Mutating a minibinder against a DUF4878 domain-containing protein

The target was the DUF4878 domain-containing protein from Puia.

Target sequence: MIKKFLLPATLLLLAACNNSQSFKKAEDAQDAGREFIRASLDGNYEKASFYLYPDSTNKMMFAKWKKDYDNMNPNEKQKYKDADILVFDSHPVNDSVASFTYANSYKKDTTTIRIMRVNGDWLVDLKEILNNRH

Starting binder sequence: NDEEEDEEDEEMIEEIMRFLERLLERLQELLEGGNPDPRQIDRILELMRWAIEQIMKIIRRMRRRARRRQ

Predicted starting complex, target first:
Amino acid sequence: MIKKFLLPATLLLLAACNNSQSFKKAEDAQDAGREFIRASLDGNYEKASFYLYPDSTNKMMFAKWKKDYDNMNPNEKQKYKDADILVFDSHPVNDSVASFTYANSYKKDTTTIRIMRVNGDWLVDLKEILNNRH
Amino acid sequence: NDEEEDEEDEEMIEEIMRFLERLLERLQELLEGGNPDPRQIDRILELMRWAIEQIMKIIRRMRRRARRRQ
């Protein structure tokens, strides 16, 4: 009887691990950018964080972004979920860095992010988001 | 250990300070540009306030660690 209870606990641990690894690595820079942006618009911040380059500044900016989203009313959240990603430019800067300029169809604020290749993974860097000029 | 944690916290503060410098440069460019977008100015100011709050959190935890050593 006691061993039967251990099996259910082990299964729960495996399910938790599988959940944390359910996200697919980006195939290239554009894929990383699109997956990060779609997940952010959907409010899926676990998935969005999977594509985030995890330095302290990016984590700080991402936490602000999540807090702003969490404070939205449901109608506003739905408009972001329904929004399309409008890509204006996507190009390599070098072998390890790409530039990705986009807007969502709801707010239409033009934003540029960098996408960095780190140890074979394409990850989003938010620090260039303020370099856009209007 | 506490020494390693203090070094990591100091590095984090330095990184956020460099980001604040970039925010200040961007703000100056917008104000000098002659046609500043008020929404963009407000977003920069909000990010600066948020960054300062994060620095203060780091400083408070460093102070807590220092008090525990006494």
């Amino acid at each position: 009887m006691i061993k039967k209870f251990l099996l259910p606990a082990t299964l729960l641990l495996l399910a938790a691990c599988n959940n944390s690894q359910s996200f697919k690595k980006a195939e290239d820079a554009q894929d990383a950018g699109r997956e990060f942006i779609r997940a952010s618009l959907d409010g899926n911040y676990e998935k969005a964080s999977f594509y985030l380059y995890p330095d302290s500044t990016n984590k700080m900016m991402f936490a602000k972004w999540k807090k702003d989203y969490d404070n939205m009313n449901p109608n506003e959240k739905q408009k972001y979920k329904d929004a399309d990603i409008l890509v204006f430019d996507s190009h390599p800067v070098n072998d390890s860095v790409a530039s990705f300029t986009y807007a969502n169809s709801y707010k239409k604020d033009t934003t540029t992010i960098r996408i960095m290749r780190v140890n074979g993974d394409w990850l989003v860097d938010l620090k260039e988001i303020l370099n856009n000029r209007h | 250990n506490d020494e390693e944690e203090d070094e990591e916290d100091e590095e984090m503060i330095e990184e956020i300070m460099r980001f604040l410098e970039r925010l200040l440069e961007r703000l100056q460019e917008l104000l000098e540009g002659g046609n500043p977008d008020p929404r963009q100015i407000d977003r920069i100011l909000e990010l600066m306030r948020w960054a300062i709050e994060q620095i203060m959190k780091i400083i408070r935890r460093m102070r807590r660690r220092a008090r525990r050593r006494q």

All structures and binding effects described here were predicted by computation, not measured in a laboratory.

The first design combined E15L and R26K in the binder's first helix. E15 had rested against target S56 and hydrogen-bonded to T57, close to the like-charged D55, while R26 had touched target L130 and N131 and hydrogen-bonded to the L130 backbone. The pair was predicted to bind worse, leaving the starting sequence as the current lead. The variant could not be placed reliably on the target. Lost hydrogen bonds were a possible cause, but the two mutations could not be judged separately.

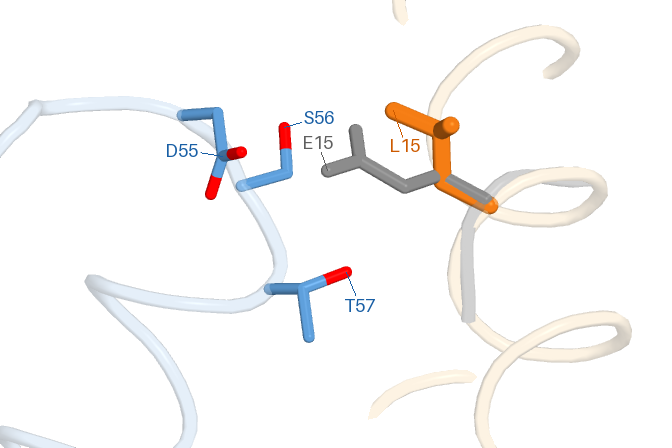
E15L overlaid on the earlier pose near target D55, S56 and T57, with the old side chain gray, the new one orange and target residues blue. Throughout, dashed lines are the polar contacts of just the one model drawn; a bond that most other predictions lack is treated as absent in the text.

The next design made L23F, at a first-helix leucine that lay against target L130. It was expected to be a weaker binder and was dropped. No dependable binding arrangement emerged; the rigid ring may have fitted poorly beside L130.

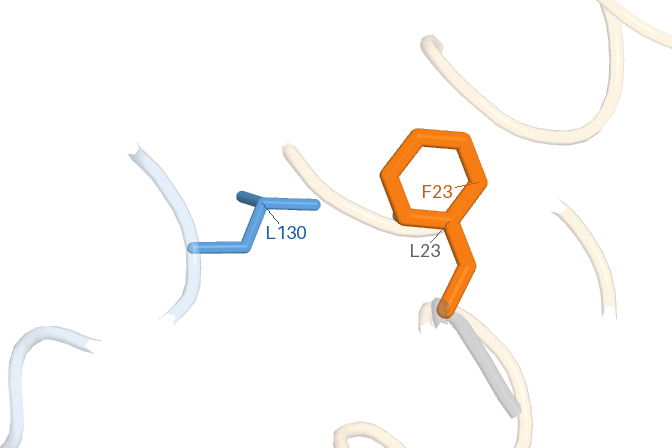
L23F overlaid on the earlier pose beside target L130.

W50F changed a second-helix tryptophan that touched target M60, A63, K64 and K67 and hydrogen-bonded to the M60 backbone. This design was predicted to bind better and became the current lead. F50 kept the same neighbors without the hydrogen bond, and binder E53 gained a salt bridge to target K67. The smaller ring probably let the helix settle more favorably along the lysines' nonpolar stems.

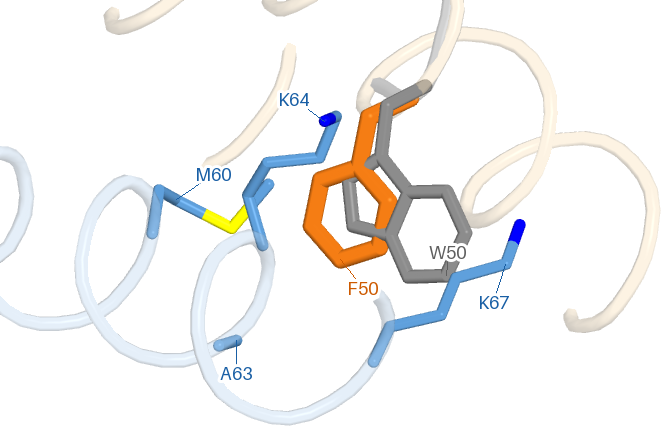
W50F among target M60, A63, K64 and K67, with the old binder overlaid on the new pose.

L23M and E46L were then tried together. Binder L23 had been in contact with target L130, and E46, in the second helix, only grazed target K64. The combination was predicted to be severely damaging and was discarded. With no credible complex to inspect, the cause remained uncertain, although both designs that replaced L23 had now fared badly.

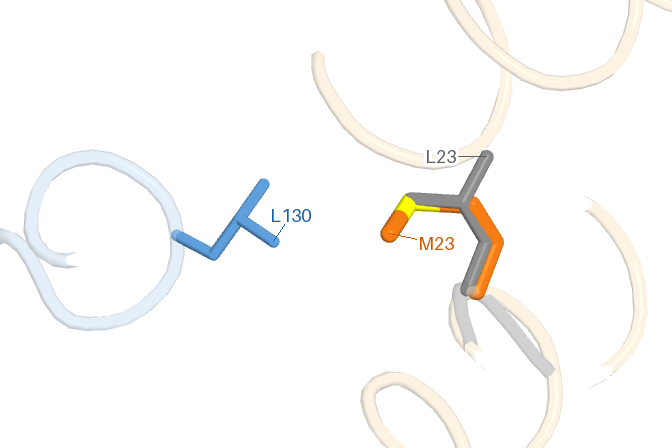
L23M overlaid on the earlier pose beside target L130.

Another design paired E14R with R43F. E14, in the first helix, had no lasting target contact, whereas R43, in the second, leaned on target I129 and hydrogen-bonded to its backbone. The result was predicted to bind more tightly, and both mutations entered the current lead. R14 stayed out of the interface, and F43 sat against I129 without the hydrogen bond. An aromatic ring plausibly suited this hydrophobic spot better than a charged side chain, though the charge reversal at position 14 could also have contributed.

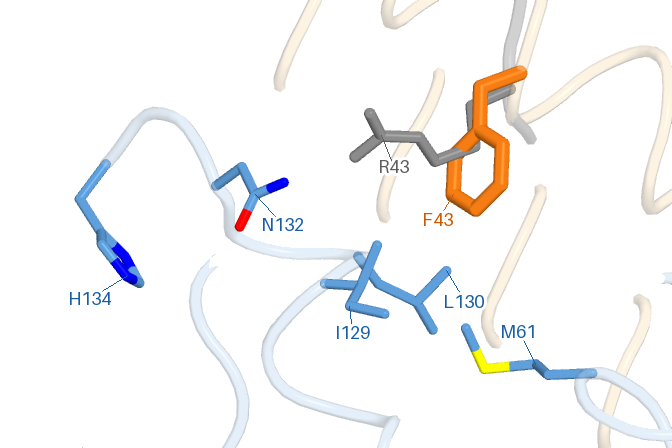
R43F with target M61, I129, L130, N132 and H134.

D37N altered a residue in the binder's connecting loop that brushed target R133. Predicted binding was about the same, and the mutation was not kept. N37 hydrogen-bonded to the backbone of target H134, but neither this bond nor the removal of the charge seemed to matter much overall.

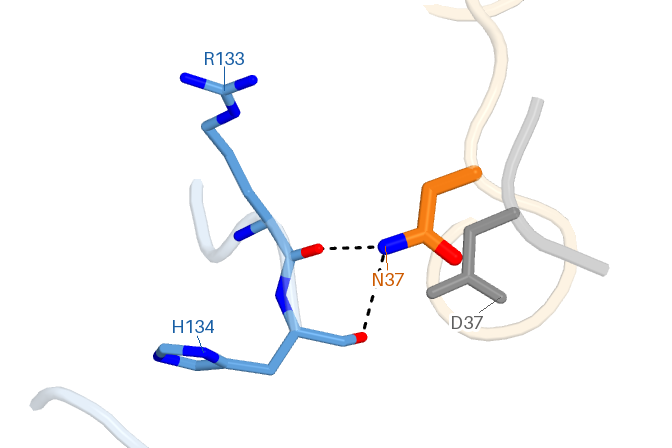
D37N near target R133 and H134.

E46A shortened the second-helix glutamate that made marginal contact with target K64. It was predicted to be tolerated, without gain, so the current lead retained E46. A46 still just reached K64, suggesting that the acid contributed little here. That shifted suspicion toward L23M in the earlier pair, although a leucine at position 46 need not behave like an alanine.

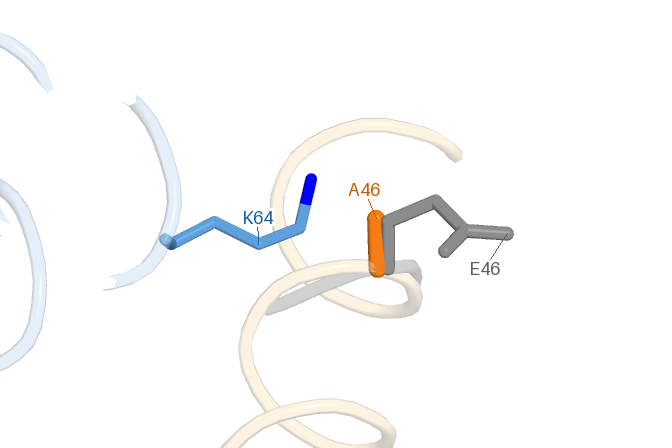
E46A beside target K64.

I16F replaced a first-helix isoleucine that rested on target M60. The design was expected to be a stronger binder and took over as the current lead. F16 lay against M60, which binder F50 no longer touched. Elsewhere, binder R26 gained a hydrogen bond to target N131, and binder I44 met target L130. Aromatic rings often pair well with methionine, and this one may also have shifted the helices into a better fit.

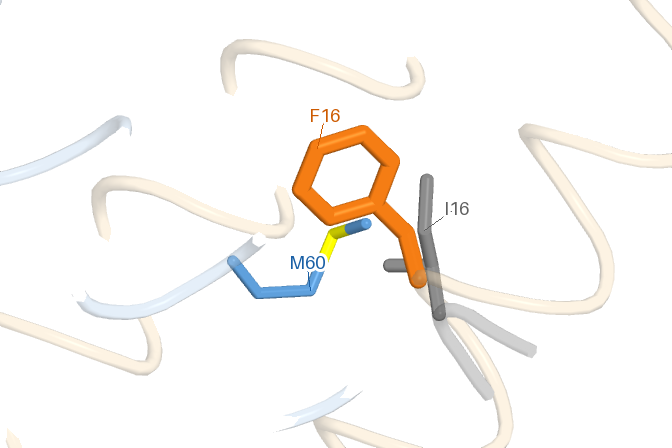
I16F beside target M60.

E15V and I44L came next, one in each helix. By this stage E15 only skimmed target S56 and M60, while I44 lay against target L130. This design was predicted to bind far more weakly, and neither mutation was carried forward. It gave no trustworthy placement, so contacts could not show which change was responsible.

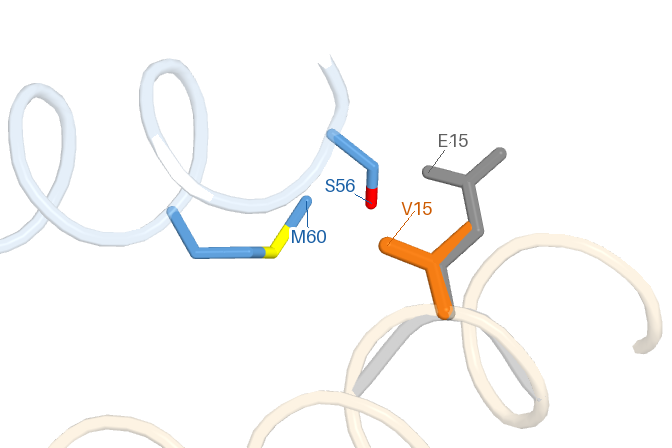
E15V overlaid on the earlier pose near target S56 and M60.

E15L was then made alone, replacing the same glutamate at the margin of target S56 and M60. It was predicted to bind far worse and was rejected. Again the binder found no well-defined position. This showed that replacing E15 could be costly by itself, which its light contacts did not explain. Its charge or polarity may have helped to set the binder's orientation.

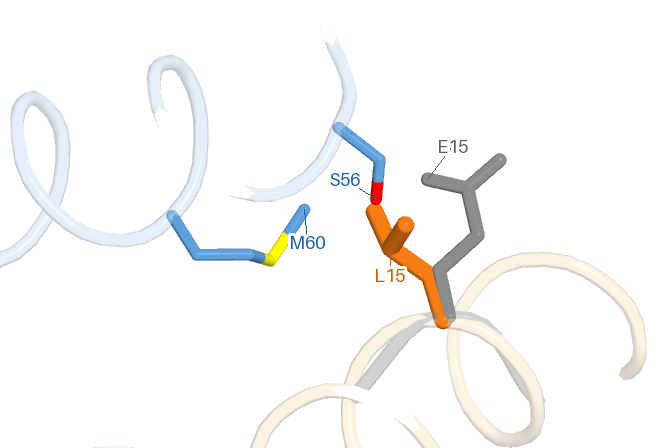
E15L overlaid on the earlier pose near target S56 and M60.

The following design joined M12Q in the first helix with D37S in the loop. M12 had scarcely reached target M60, and D37 now touched target H134 and hydrogen-bonded to its backbone. The pair was predicted to be tolerated but no better, and the current lead stood. Q12 had no persistent contact, while S37 preserved the backbone bond. Binder R39 moved from target H134 toward D109 and T110, and binder F43 reached target M61, but binder R26 and Q40 lost hydrogen bonds to target N131 and H134, respectively. These gains and losses may have cancelled.

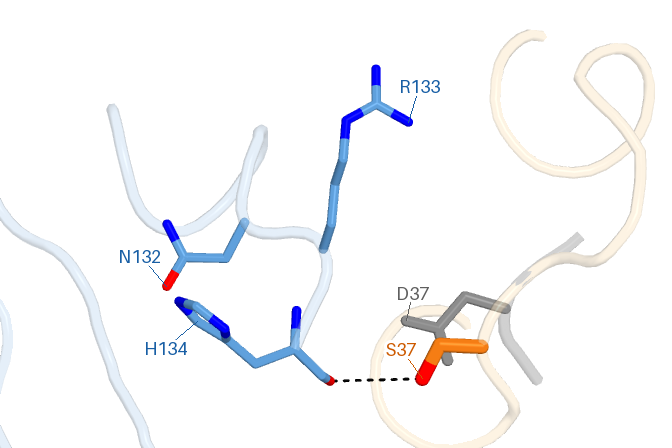
D37S with target N132, R133 and H134.

Q40L changed a second-helix glutamine that hydrogen-bonded to the backbones of target I129 and L130, as well as to H134. The design was expected to be a weaker binder and was set aside. L40 made nonpolar contact with L130, and binder L23 and F43 gained hydrophobic contacts, but binder D37 lost its bond to H134 and I44 left L130. The added packing apparently could not replace the amide's hydrogen bonds.

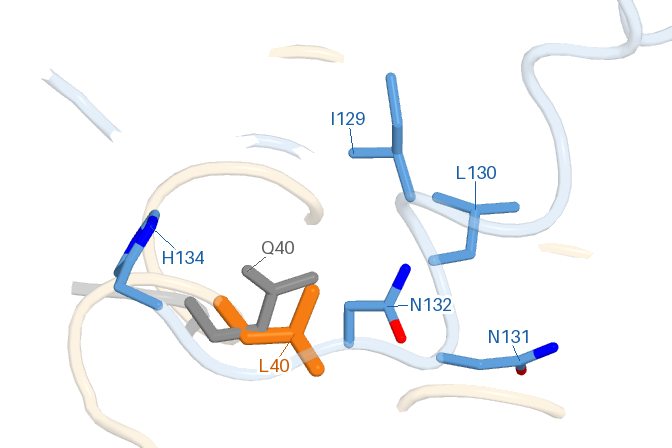
Q40L with target I129, L130, N131, N132 and H134.

E15R was next combined with F50I. E15 lightly touched target S56 and M60, and F50 lay across target A63, K64 and K67. Predicted binding was much weaker, so the current lead was unchanged. No reliable complex was obtained. The earlier results made the loss of E15 a plausible cause, leaving the effect of removing the ring at position 50 unresolved.

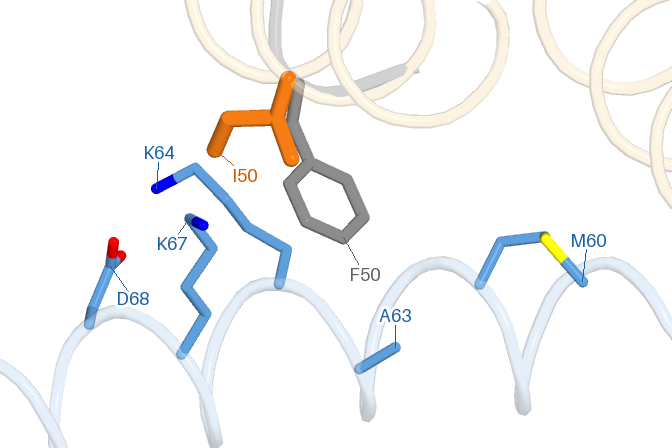
F50I overlaid on the earlier pose among target M60, A63, K64, K67 and D68.

R26K was tried on its own. This first-helix arginine lay along target L130 and hydrogen-bonded both to its backbone and to N131. The design was predicted to bind about equally well and was not adopted. K26 lost the backbone bond but kept the other contacts, so either long, basic side chain seemed adequate. This pointed to E15L as the likelier problem in the first design.

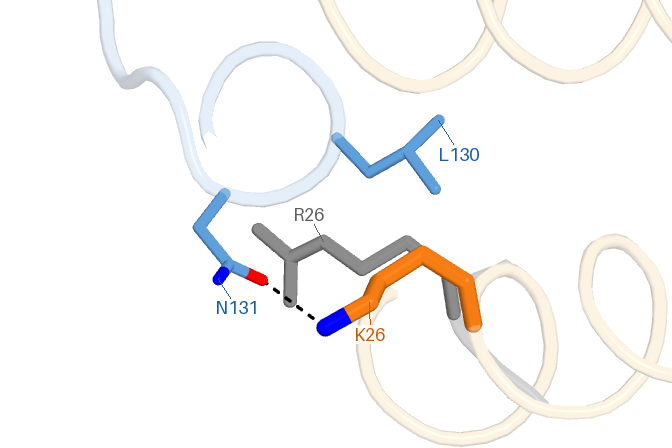
R26K beside target L130 and N131.

Q40I put a branched hydrocarbon in place of the glutamine that bonded to target I129, L130 and H134. It was predicted to be damaging, and Q40 stayed. I40 touched only L130, and although binder F43 and L47 reached target M61, binder D37 and I44 lost the same contacts as with Q40L. The agreement between the two designs suggested that this stretch of target backbone needed a polar partner.

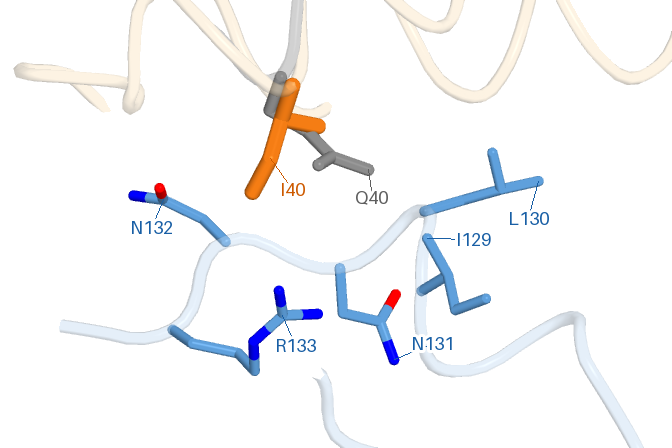
Q40I with target I129, L130, N131, N132 and R133, with the old binder overlaid on the new pose.

R22Y replaced a first-helix arginine that touched target T57 and hydrogen-bonded to it. Little change in binding was predicted, and the mutation was left out. Y22 spanned target T57 and L130, and binder L23 and F43 added hydrophobic contacts. Meanwhile, binder R26 lost its hydrogen bonds to the target and Q40 lost its bond to H134, which probably offset the extra packing.

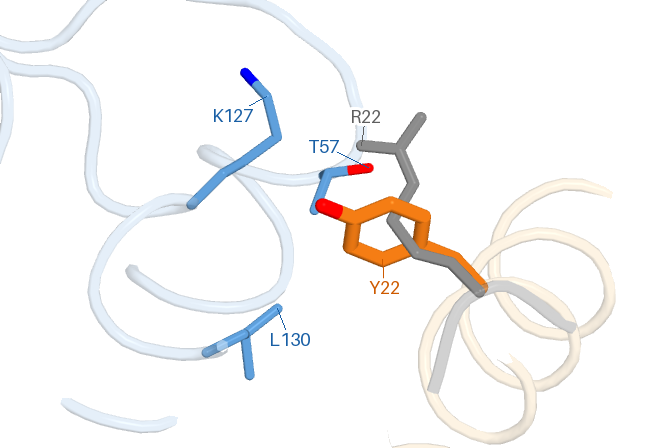
R22Y with target T57, K127 and L130.

R18E and R22L changed two arginines in the first helix. R18 had no consistent target contact, while R22 was hydrogen-bonded to target T57. Together they were predicted to be advantageous, and both joined the current lead. E18 remained clear of the target, and L22 only brushed T57 and L130, so the contacts did not account for the gain. Reduced positive charge near target K127 was one possibility, but neither mutation was tested alone.

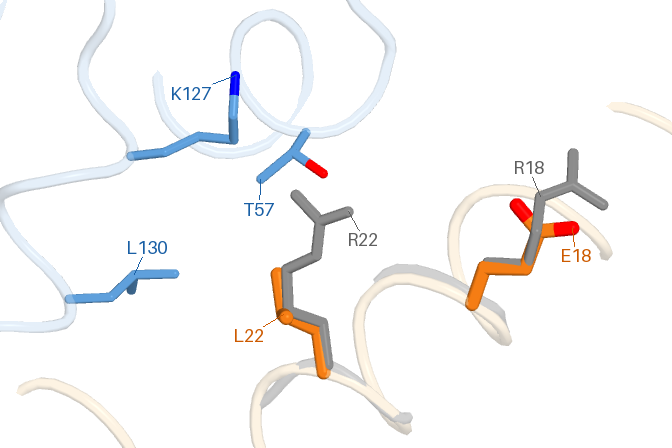
R22L and R18E with target T57, K127 and L130.

R26K was revisited in this background, where R26 still lay along target L130 and bonded to its backbone and to N131. The swap was again predicted to be tolerated without improvement, and R26 was retained. K26 kept the L130 contact and the N131 hydrogen bond, supporting the idea that the backbone bond was dispensable.

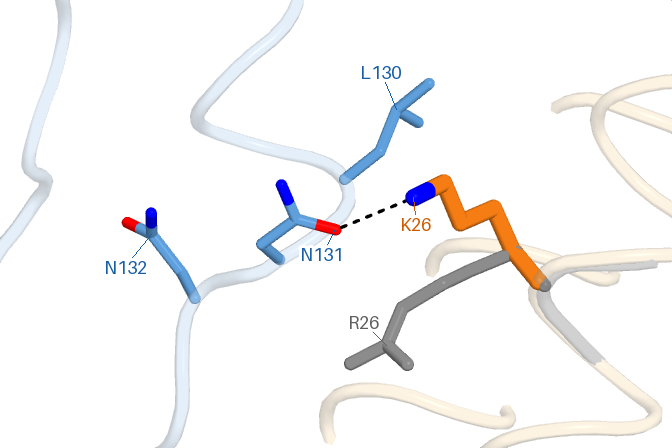
R26K with target L130, N131 and N132.

The best design overall carried E14R, I16F, R18E, R22L, R43F and W50F. It was predicted to bind far better than the starting binder, with a confidently modelled interface.

Final binder sequence: NDEEEDEEDEEMIREFMEFLELLLERLQELLEGGNPDPRQIDFILELMRFAIEQIMKIIRRMRRRARRRQ

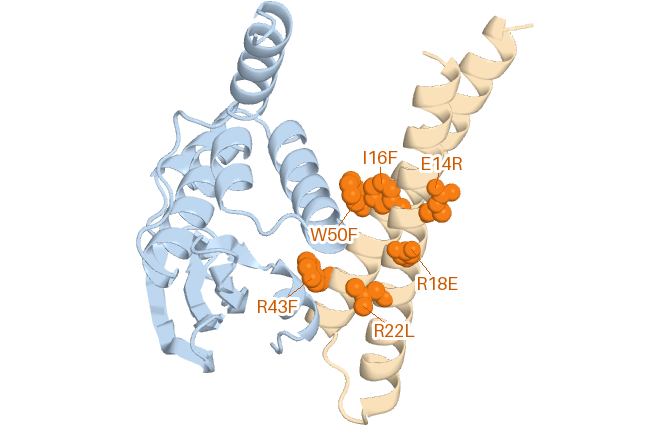
The whole final complex, with the target pale blue, the binder pale orange and the side chains that differ from the start as orange spheres.

The predictions favored a binder that covered two parts of this target with hydrophobic side chains. Along the target helix from T57 to K67, binder F16 and F19 met M60, L47 met K64, and F50 lay across A63, K64 and K67. Phenylalanine was preferred to isoleucine at position 16 and to tryptophan at 50, each in a single mutation. At target I129 and L130, binder F43 and I44 supplied the nonpolar contact, although the gain with F43 was never separated from E14R.

Around these patches, the predictions favored polar residues on the binder: glutamine at 40 to bond with target I129, L130 and H134, arginine or lysine at 26 to reach target N131, and a small polar residue at 37. Binder R39, E46 and E53 formed salt bridges with target D109, K64 and K67, respectively, though alanine was tolerated at 46 in an earlier background. Binder E18 and L22 were favored as a pair over two arginines. The clearest changes to avoid were replacing binder E15 and putting leucine or isoleucine at 40, and the predictions also favored leaving L23 as leucine.